# Designing a minibinder against a Brachyspira tetratricopeptide repeat protein

The target was a tetratricopeptide repeat protein from Brachyspira, possibly a single domain of it.

Target sequence: MYLNHYEVNKEENKESLTQAEKYLNEGLKLYPNNFELINNYGMLLYFKYKENKKTVDLNNSEIYLKKAIDDSRIKEDIGETYYYLHLVYNEYAKLDENINGYSKEECKNKSDKYLQNSKDLGYKHFMEK

Starting minibinder: MRDLIYFVVKAVVIGAAARSGESHEVEIRFGGRSVRVRVDPESFESISDDEVEEIVDRFERAR

This is the structural model for those sequences.
Amino acid sequence: MYLNHYEVNKEENKESLTQAEKYLNEGLKLYPNNFELINNYGMLLYFKYKENKKTVDLNNSEIYLKKAIDDSRIKEDIGETYYYLHLVYNEYAKLDENINGYSKEECKNKSDKYLQNSKDLGYKHFMEK
Amino acid sequence: MRDLIYFVVKAVVIGAAARSGESHEVEIRFGGRSVRVRVDPESFESISDDEVEEIVDRFERAR
Repeated sequence: MYLNHYEVNKEENKESLTQAEKYLNEGLKLYPNNFELINNYGMLLYFKYKENKKTVDLNNSEIYLKKAIDDSRIKEDIGETYYYLHLVYNEYAKLDENINGYSKEECKNKSDKYLQNSKDLGYKHFMEK
Repeated sequence: MRDLIYFVVKAVVIGAAARSGESHEVEIRFGGRSVRVRVDPESFESISDDEVEEIVDRFERAR
């Protein structure tokens, strides 16, 4: 087999995401409205988008992350959720087409707002430290 | 990619903890590497960043 480094890493990433998806889906069958599972499923879809560039995964990532925020207002720390919404809107801002009804500038502004929301909640993304 | 490994570890631990009321082991695989991780039911509510980072560090050493 003569796969280059990029192709090998891409397959490894897809396999690891499939494993994560399996465990999250099994949890969601038991607890379909649980914040931790919904939040992590939204994050899963972001990472799937980064690997496959299918815009449906980006749109669904946004939907799940917003659902986690809407459901979690009193009980959970949503700073991480806002950080991933920031990442999703960064990706929207890179697209040549307005797939969500917002211009590139509007997406950039929303991304900046979500990042600020995350910071206001005290979230420190582990890779940024 | 450490960011992806971090997410996969967290997602597998949380999902595994959701399925069981007892402590158990799961195998987490990334490429040709794997680690076995003890998963406690308390992890379903939250897992600390330090706990996830420790598991990720084991992945980077498992070759």

All structures and binding effects described here were predicted by computation rather than measured in a laboratory.

## The binder's first strand and helix 2

The first variant, F30W, was predicted to be tolerated, with no clear change from the starting design. F30, on the binder's first strand, lay against target S16, and tryptophan kept that contact while extending to target E12. The larger ring apparently had room, but reaching a charged neighbor offered it little. The starting design remained the running best.

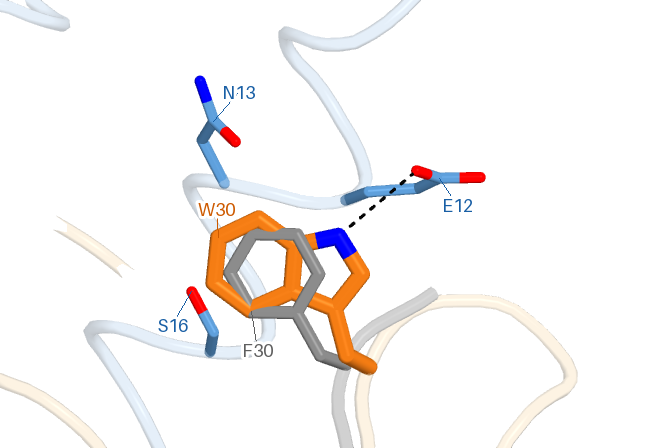
Binder mutation F30W, with the old side chain in gray, the new one in orange and target residues E12, N13 and S16 in blue. Only one of the repeated predictions is pictured each time, with dashes for its possible hydrogen bonds; a bond that most other predictions lack is treated as absent in the text.

E27N together with F44H was predicted to bind more weakly. On the strand, E27 had made a backbone hydrogen bond to target Q19, which the asparagine only grazed. In helix 2, F44 had rested on target Y31, N34 and L37, whereas histidine made just glancing contact with target N34 and E36. Binder I14 picked up target E36, but the pair was dropped. A polar ring may be a poor partner for tyrosine and leucine, although either mutation could have caused the loss.

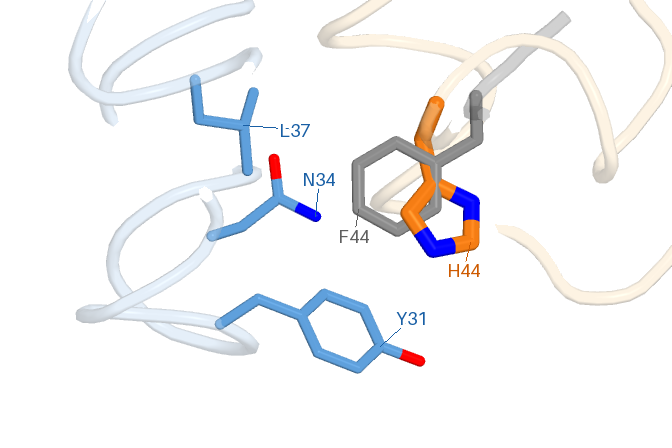
F44H beside target Y31, N34 and L37.

The calculation was indifferent to E27R. Arginine preserved the backbone hydrogen bond to target Q19 despite the reversal of charge. This suggested that the position of the main chain mattered more here than the side chain's charge. E27 was retained.

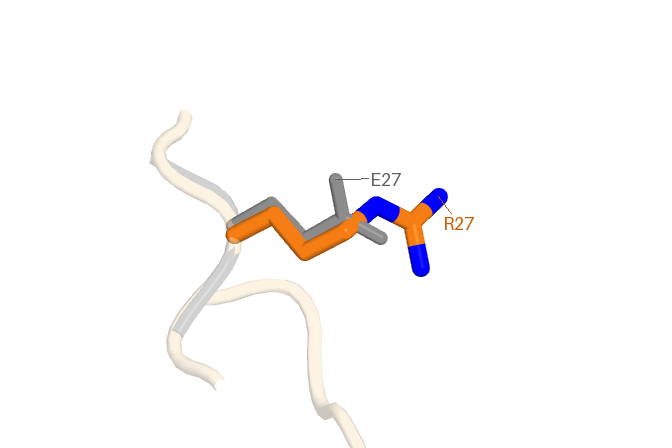
E27R, with no target residue near enough to be drawn.

## Helix 1 against the target's helices

V12A was predicted to be severely damaging. V12, in the binder's helix 1, sat against target Q19 and Y23. Alanine reached only Y23, and binder E27 also lost its backbone hydrogen bond to target Q19. Valine's two methyl groups probably both filled this space and helped seat the neighboring strand, so their removal was felt beyond the mutated site.

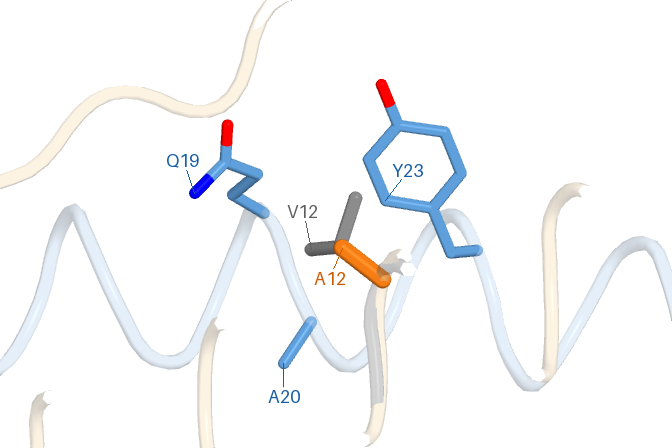
V12A with target Q19, A20 and Y23.

For R19F combined with E45D, the predicted effect was negative. R19 in helix 1 had formed a salt bridge with target E26, and phenylalanine replaced it with packing against target Y23 and E26. In helix 2, E45 had only brushed target E36, and aspartate was similarly tenuous near target N34 and E36. Placing a bulky ring beside a carboxylate may have been costly, but the shorter acid could also have contributed. Neither mutation was kept.

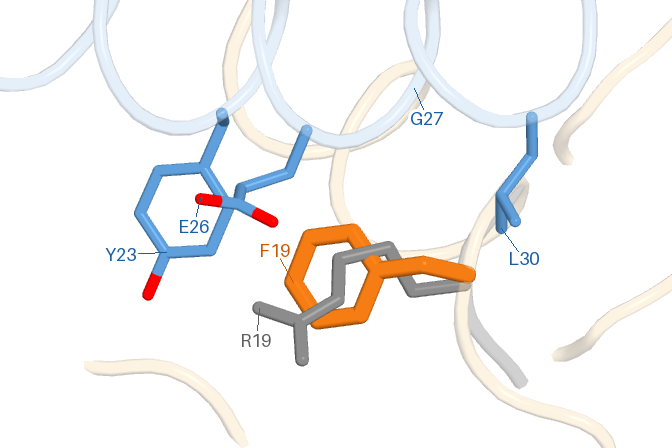
R19F near target Y23, E26, G27 and L30.

The variant carrying V12H and A18K was strongly disfavored by the calculation. In helix 1, V12 had contacted target Q19 and Y23, and A18 had lain against target Y31. The variant could not be placed reliably on the target, so its new contacts were unknown. Both mutations put larger, polar side chains where small nonpolar ones had fitted, and either could have disrupted the packing.

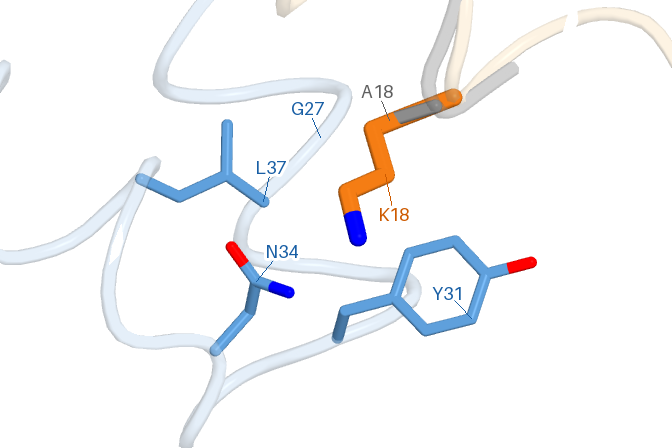
A18K with target G27, Y31, N34 and L37.

A11R paired with A18D was expected to be a much weaker binder. These helix 1 alanines had touched target L24 and Y31, respectively, and again no dependable binding arrangement emerged. Alanine allows helices to approach closely, whereas a charged group needs space and either water or a polar partner. Crowding or burial of charge was a plausible explanation, though the two mutations could not be separated.

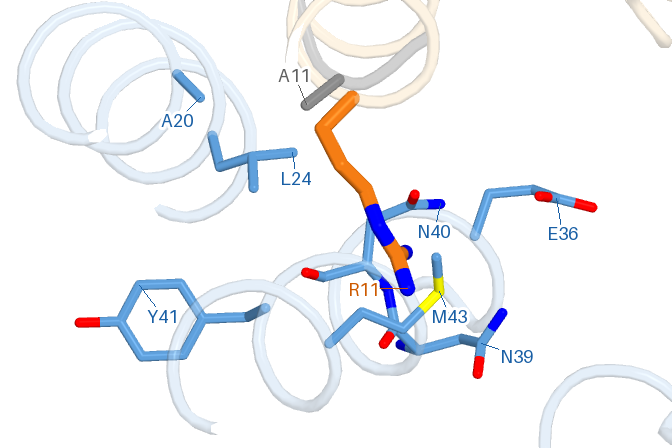
A11R, with the variant superimposed on the earlier design's pose, among target residues including A20, L24, N40 and M43.

F7Y had a large negative predicted effect. F7 projected from helix 1 into a mostly hydrophobic pocket formed by target L17, N40, M43, L44 and F47. With tyrosine, the modelled complex became too uncertain to interpret. Since the only addition was a hydroxyl, the pocket probably lacked either the room for it or a suitably placed hydrogen-bond partner.

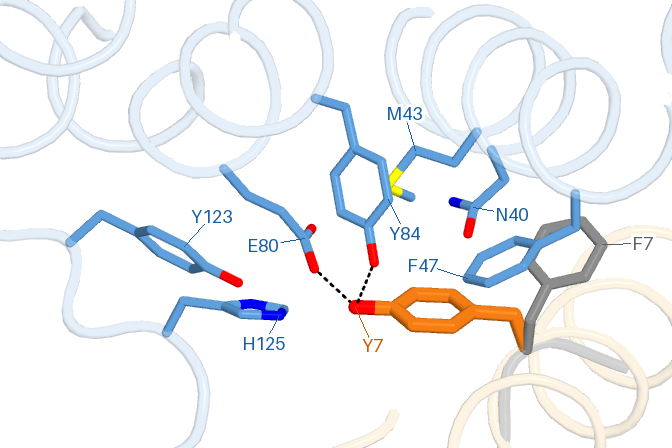
F7Y surrounded by target residues including N40, M43, F47, E80 and Y84.

V12W was predicted to be damaging, though less so than V12A. Tryptophan kept valine's contacts with target Q19 and Y23, spread onto target S16 and A20, and hydrogen-bonded to the S16 backbone. Binder F30 and G31 also gained contact with target N13. However, binder L4 lost target N13 and L17, and binder V8 lost target S16. The ring seemed to make its contacts by displacing the early part of helix 1. With both smaller and larger replacements faring worse, V12 stayed.

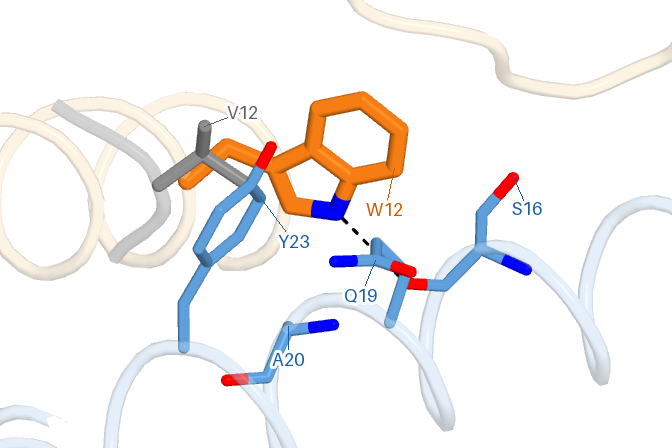
V12W against target S16, Q19, A20 and Y23.

## The start of helix 1, a loop, and helices 2 and 3

D3I was predicted to be tolerated, without a gain. Near the start of helix 1, D3 had hydrogen-bonded to target H125 and lain against target F126 and M127. Isoleucine instead packed against target F47, H125 and M127, while binder E53 met target F126. Nonpolar contact apparently compensated for the lost hydrogen bond, and the starting design was still the running best.

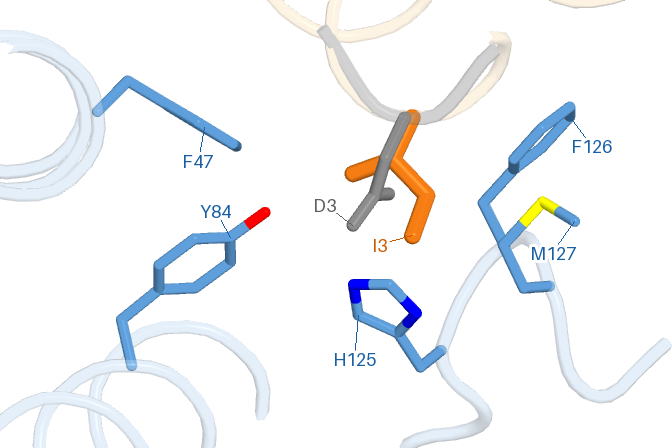
D3I with target F47, Y84, H125, F126 and M127.

D57R was predicted to be advantageous and became the running best. Neither aspartate nor arginine at this helix 3 position made a persistent contact with the target, although a salt bridge appeared between binder R29 and target E15. The charge reversal may have altered long-range electrostatics or interactions within the binder, but local contacts did not explain the gain.

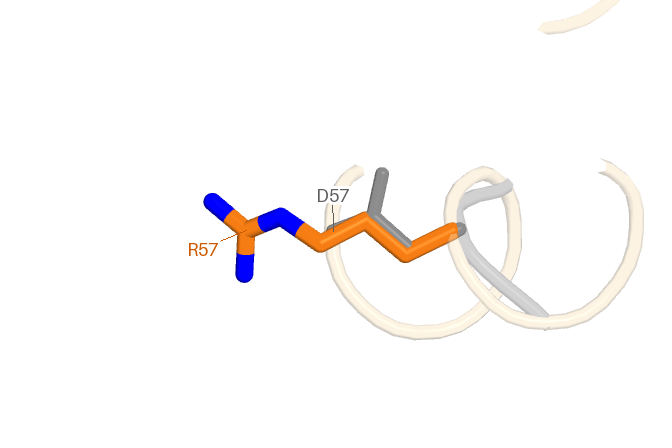
D57R, with no target residue close enough to appear.

Added to that design, G32A had an essentially neutral predicted effect. The loop glycine had skimmed target E12, and alanine had no lasting contact. Binder R29 lost its salt bridge to target E15 and a backbone hydrogen bond to target S16. Meanwhile, binder M1 reached target N9 and binder E53 paired with target K129. These exchanges may have balanced out, and G32 was retained.

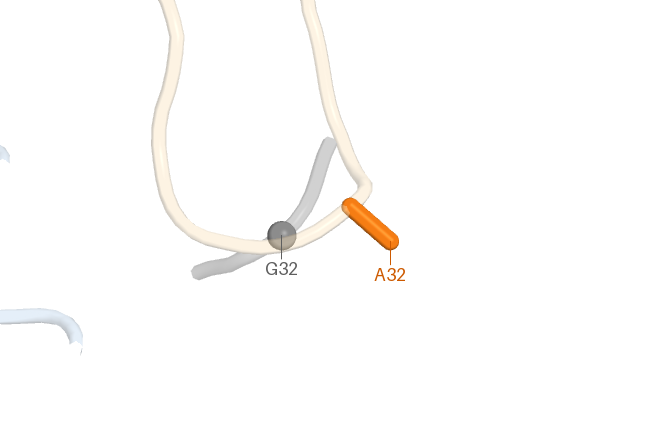
G32A, shown without target residues because none lies near enough.

F44L with D49P was predicted to bind more tightly, and both joined D57R in the new running best. Leucine covered the same target residues as phenylalanine had, Y31, N34 and L37, while position 49 in helix 3 made no stable target contact before or after. Binder K10 gained a hydrogen bond to target N40, and binder I14 settled against target E36 and L37. The salt bridge from binder R29 to target E15 disappeared, so it was evidently dispensable.

Leucine might have allowed closer packing while preserving the hydrophobic character that histidine lacked. Proline might have stiffened the local backbone. Neither was tested alone, so the credit belonged to the pair.

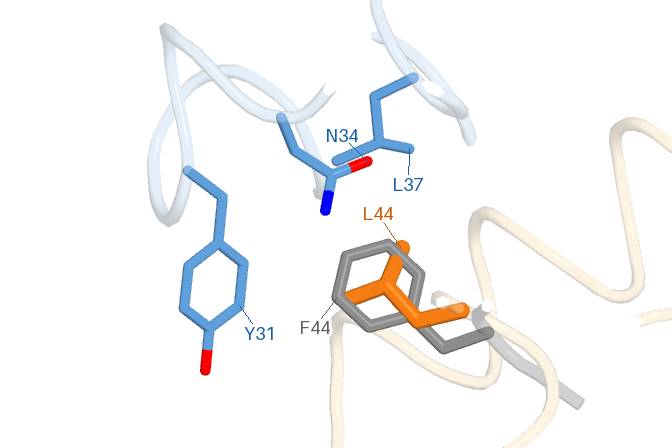
F44L against target Y31, N34 and L37.

## Helix 1 and its neighbors

I14L with S20A was neither favored nor disfavored relative to this running best. I14 in helix 1 had contacted target E36 and L37, and leucine shifted to target E36 and N40. The loop residue at position 20 had no regular target contact as either serine or alanine. Moving the branch point of side chain 14 seemed simply to exchange one neighbor for another, and the pair was not adopted.

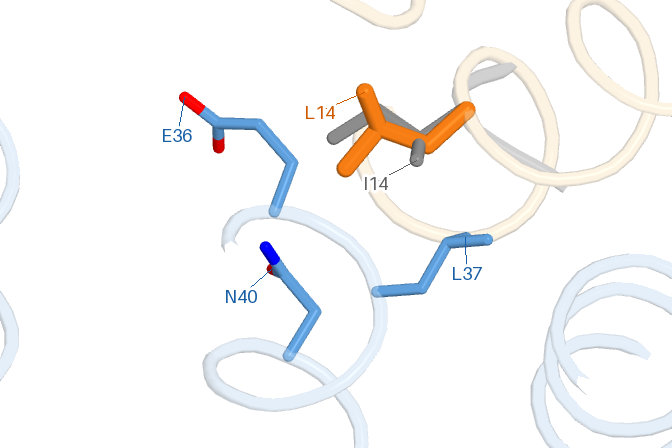
I14L from the variant with S20A, beside target E36, L37 and N40.

I14L alone was likewise predicted to be tolerated but no better. Leucine again exchanged target L37 for N40 while keeping E36, and this time binder K10 lost its hydrogen bond to target N40. The similar outcome implied that S20A had contributed little, and that this hydrogen bond was not essential.

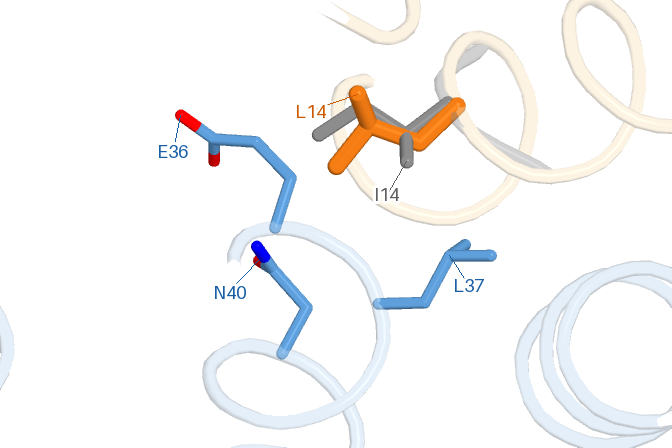
The single mutation I14L with target E36, L37 and N40.

K10Q plus R19L was expected to bind about as well as the running best. Glutamine kept K10's hydrogen bond to target N40 and replaced its salt bridge to target E80 with another hydrogen bond. Leucine preserved R19's packing on target Y23 and E26, giving up the salt bridge to E26 but also removing a positive charge close to target K22. Binder E45 lost a hydrogen bond to target N34.

Relief of repulsion may have offset the lost attraction at position 19. The result also cautioned against blaming the earlier R19F and E45D outcome on the missing salt bridge alone. Neither mutation was carried forward.

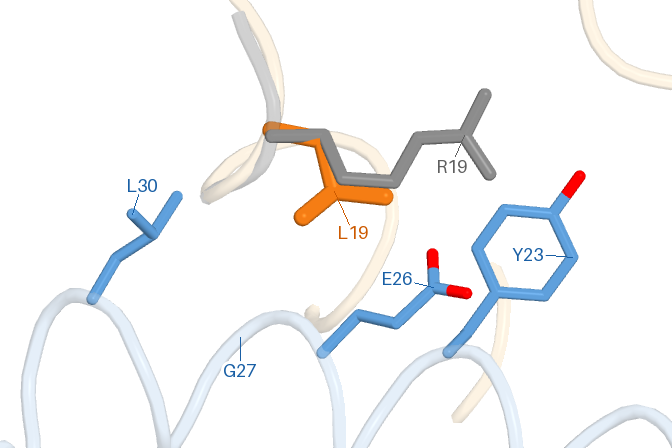
R19L beside target Y23, E26, G27 and L30.

On its own, K10Q also left predicted binding about unchanged. The amide hydrogen-bonded to target N40 and E80, the same partners lysine had used. Elsewhere, binder D3 touched target F126 and binder R19 hydrogen-bonded to target Y23. A long hydrogen-bond donor therefore seemed sufficient, with or without charge, and R19L appeared to have been roughly neutral too. K10 stayed.

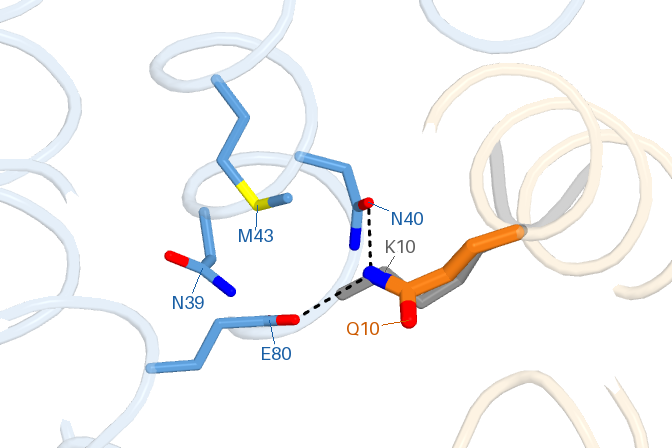
K10Q with target N39, N40, M43 and E80.

V8A was disfavored by the calculation. Alanine still touched target S16, as valine had in helix 1, but neighboring binder F7 lost target L17, and binder E45 lost its hydrogen bond to target N34. New contacts from binder F30 to target Q19 and from the binder G31 backbone to target E15 did not compensate. Valine's bulk probably helped hold the helix at the angle that seated F7 fully.

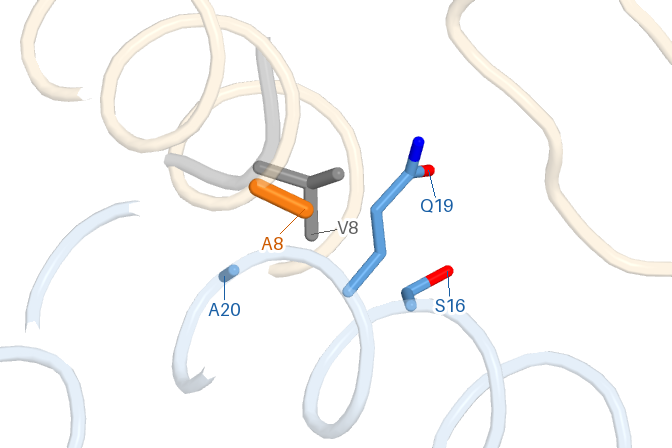
V8A near target S16, Q19 and A20.

For I14L combined with I55V, the predicted effect was negligible. Leucine once more contacted target E36 and N40 in place of E36 and L37, and position 55 in helix 3 had no sustained target contact with either side chain. Binder K10 lost its hydrogen bond to target N40, while binder R19 and V26 gained contacts with target Y23 and binder V56 with target F126. These additions brought no net benefit, and the running best stood.

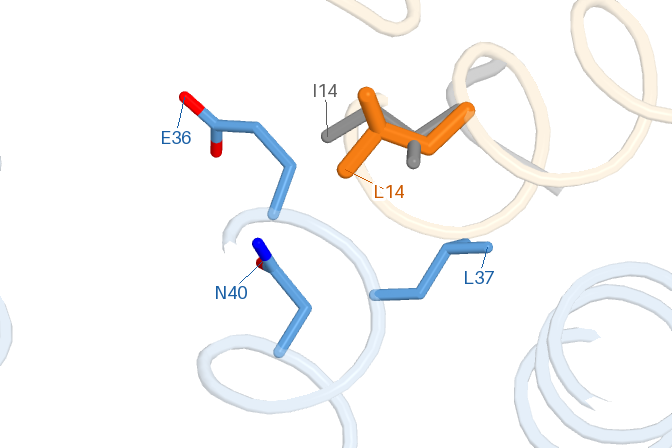
I14L from the variant with I55V, alongside target E36, L37 and N40.

## The whole interface

The best design overall carried F44L, D49P and D57R. It had a confidently modelled interface and was predicted to bind much more tightly than the starting design, although helix 1 was unchanged.

Final minibinder: MRDLIYFVVKAVVIGAAARSGESHEVEIRFGGRSVRVRVDPESLESISPDEVEEIVRRFERAR

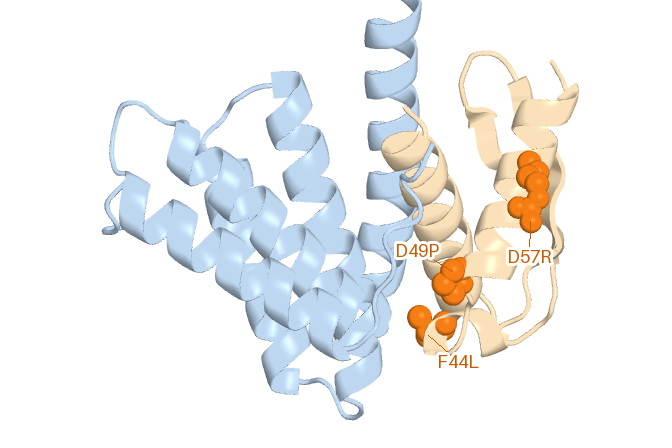
The final complex, with the target in pale blue, the binder in pale orange and the side chains that differ from the start as orange spheres.

The predictions favored a binder whose helix 1 fitted the target closely with nonpolar side chains. Binder F7 occupied the pocket of target L17, N40, M43, L44 and F47, with binder L4 alongside. Valine suited binder position 8 against target S16, and position 12 against target Q19 and Y23. Binder A11 and A18 lay against target L24 and Y31 and seemed best left small, though they were mutated only in pairs.

Around this core, the calculations accepted a long hydrogen-bond donor at binder position 10 for target N40 and E80, isoleucine or leucine at 14, and arginine or leucine at 19. Positions 3, 27 and 30 also allowed substitutions, while the strand's backbone bonds to target Q19 persisted in the final design. The favored combination put leucine at 44 against target Y31, N34 and L37, with P49 and R57 making no steady target contact.

The predictions argued against a hydroxyl on binder F7, shrinking V8 or V12, and a bulky ring at 12. More tentatively, they disfavored charges at 11 and 18 and a polar ring at 44. Extra contacts helped little when they disturbed the fit of helix 1.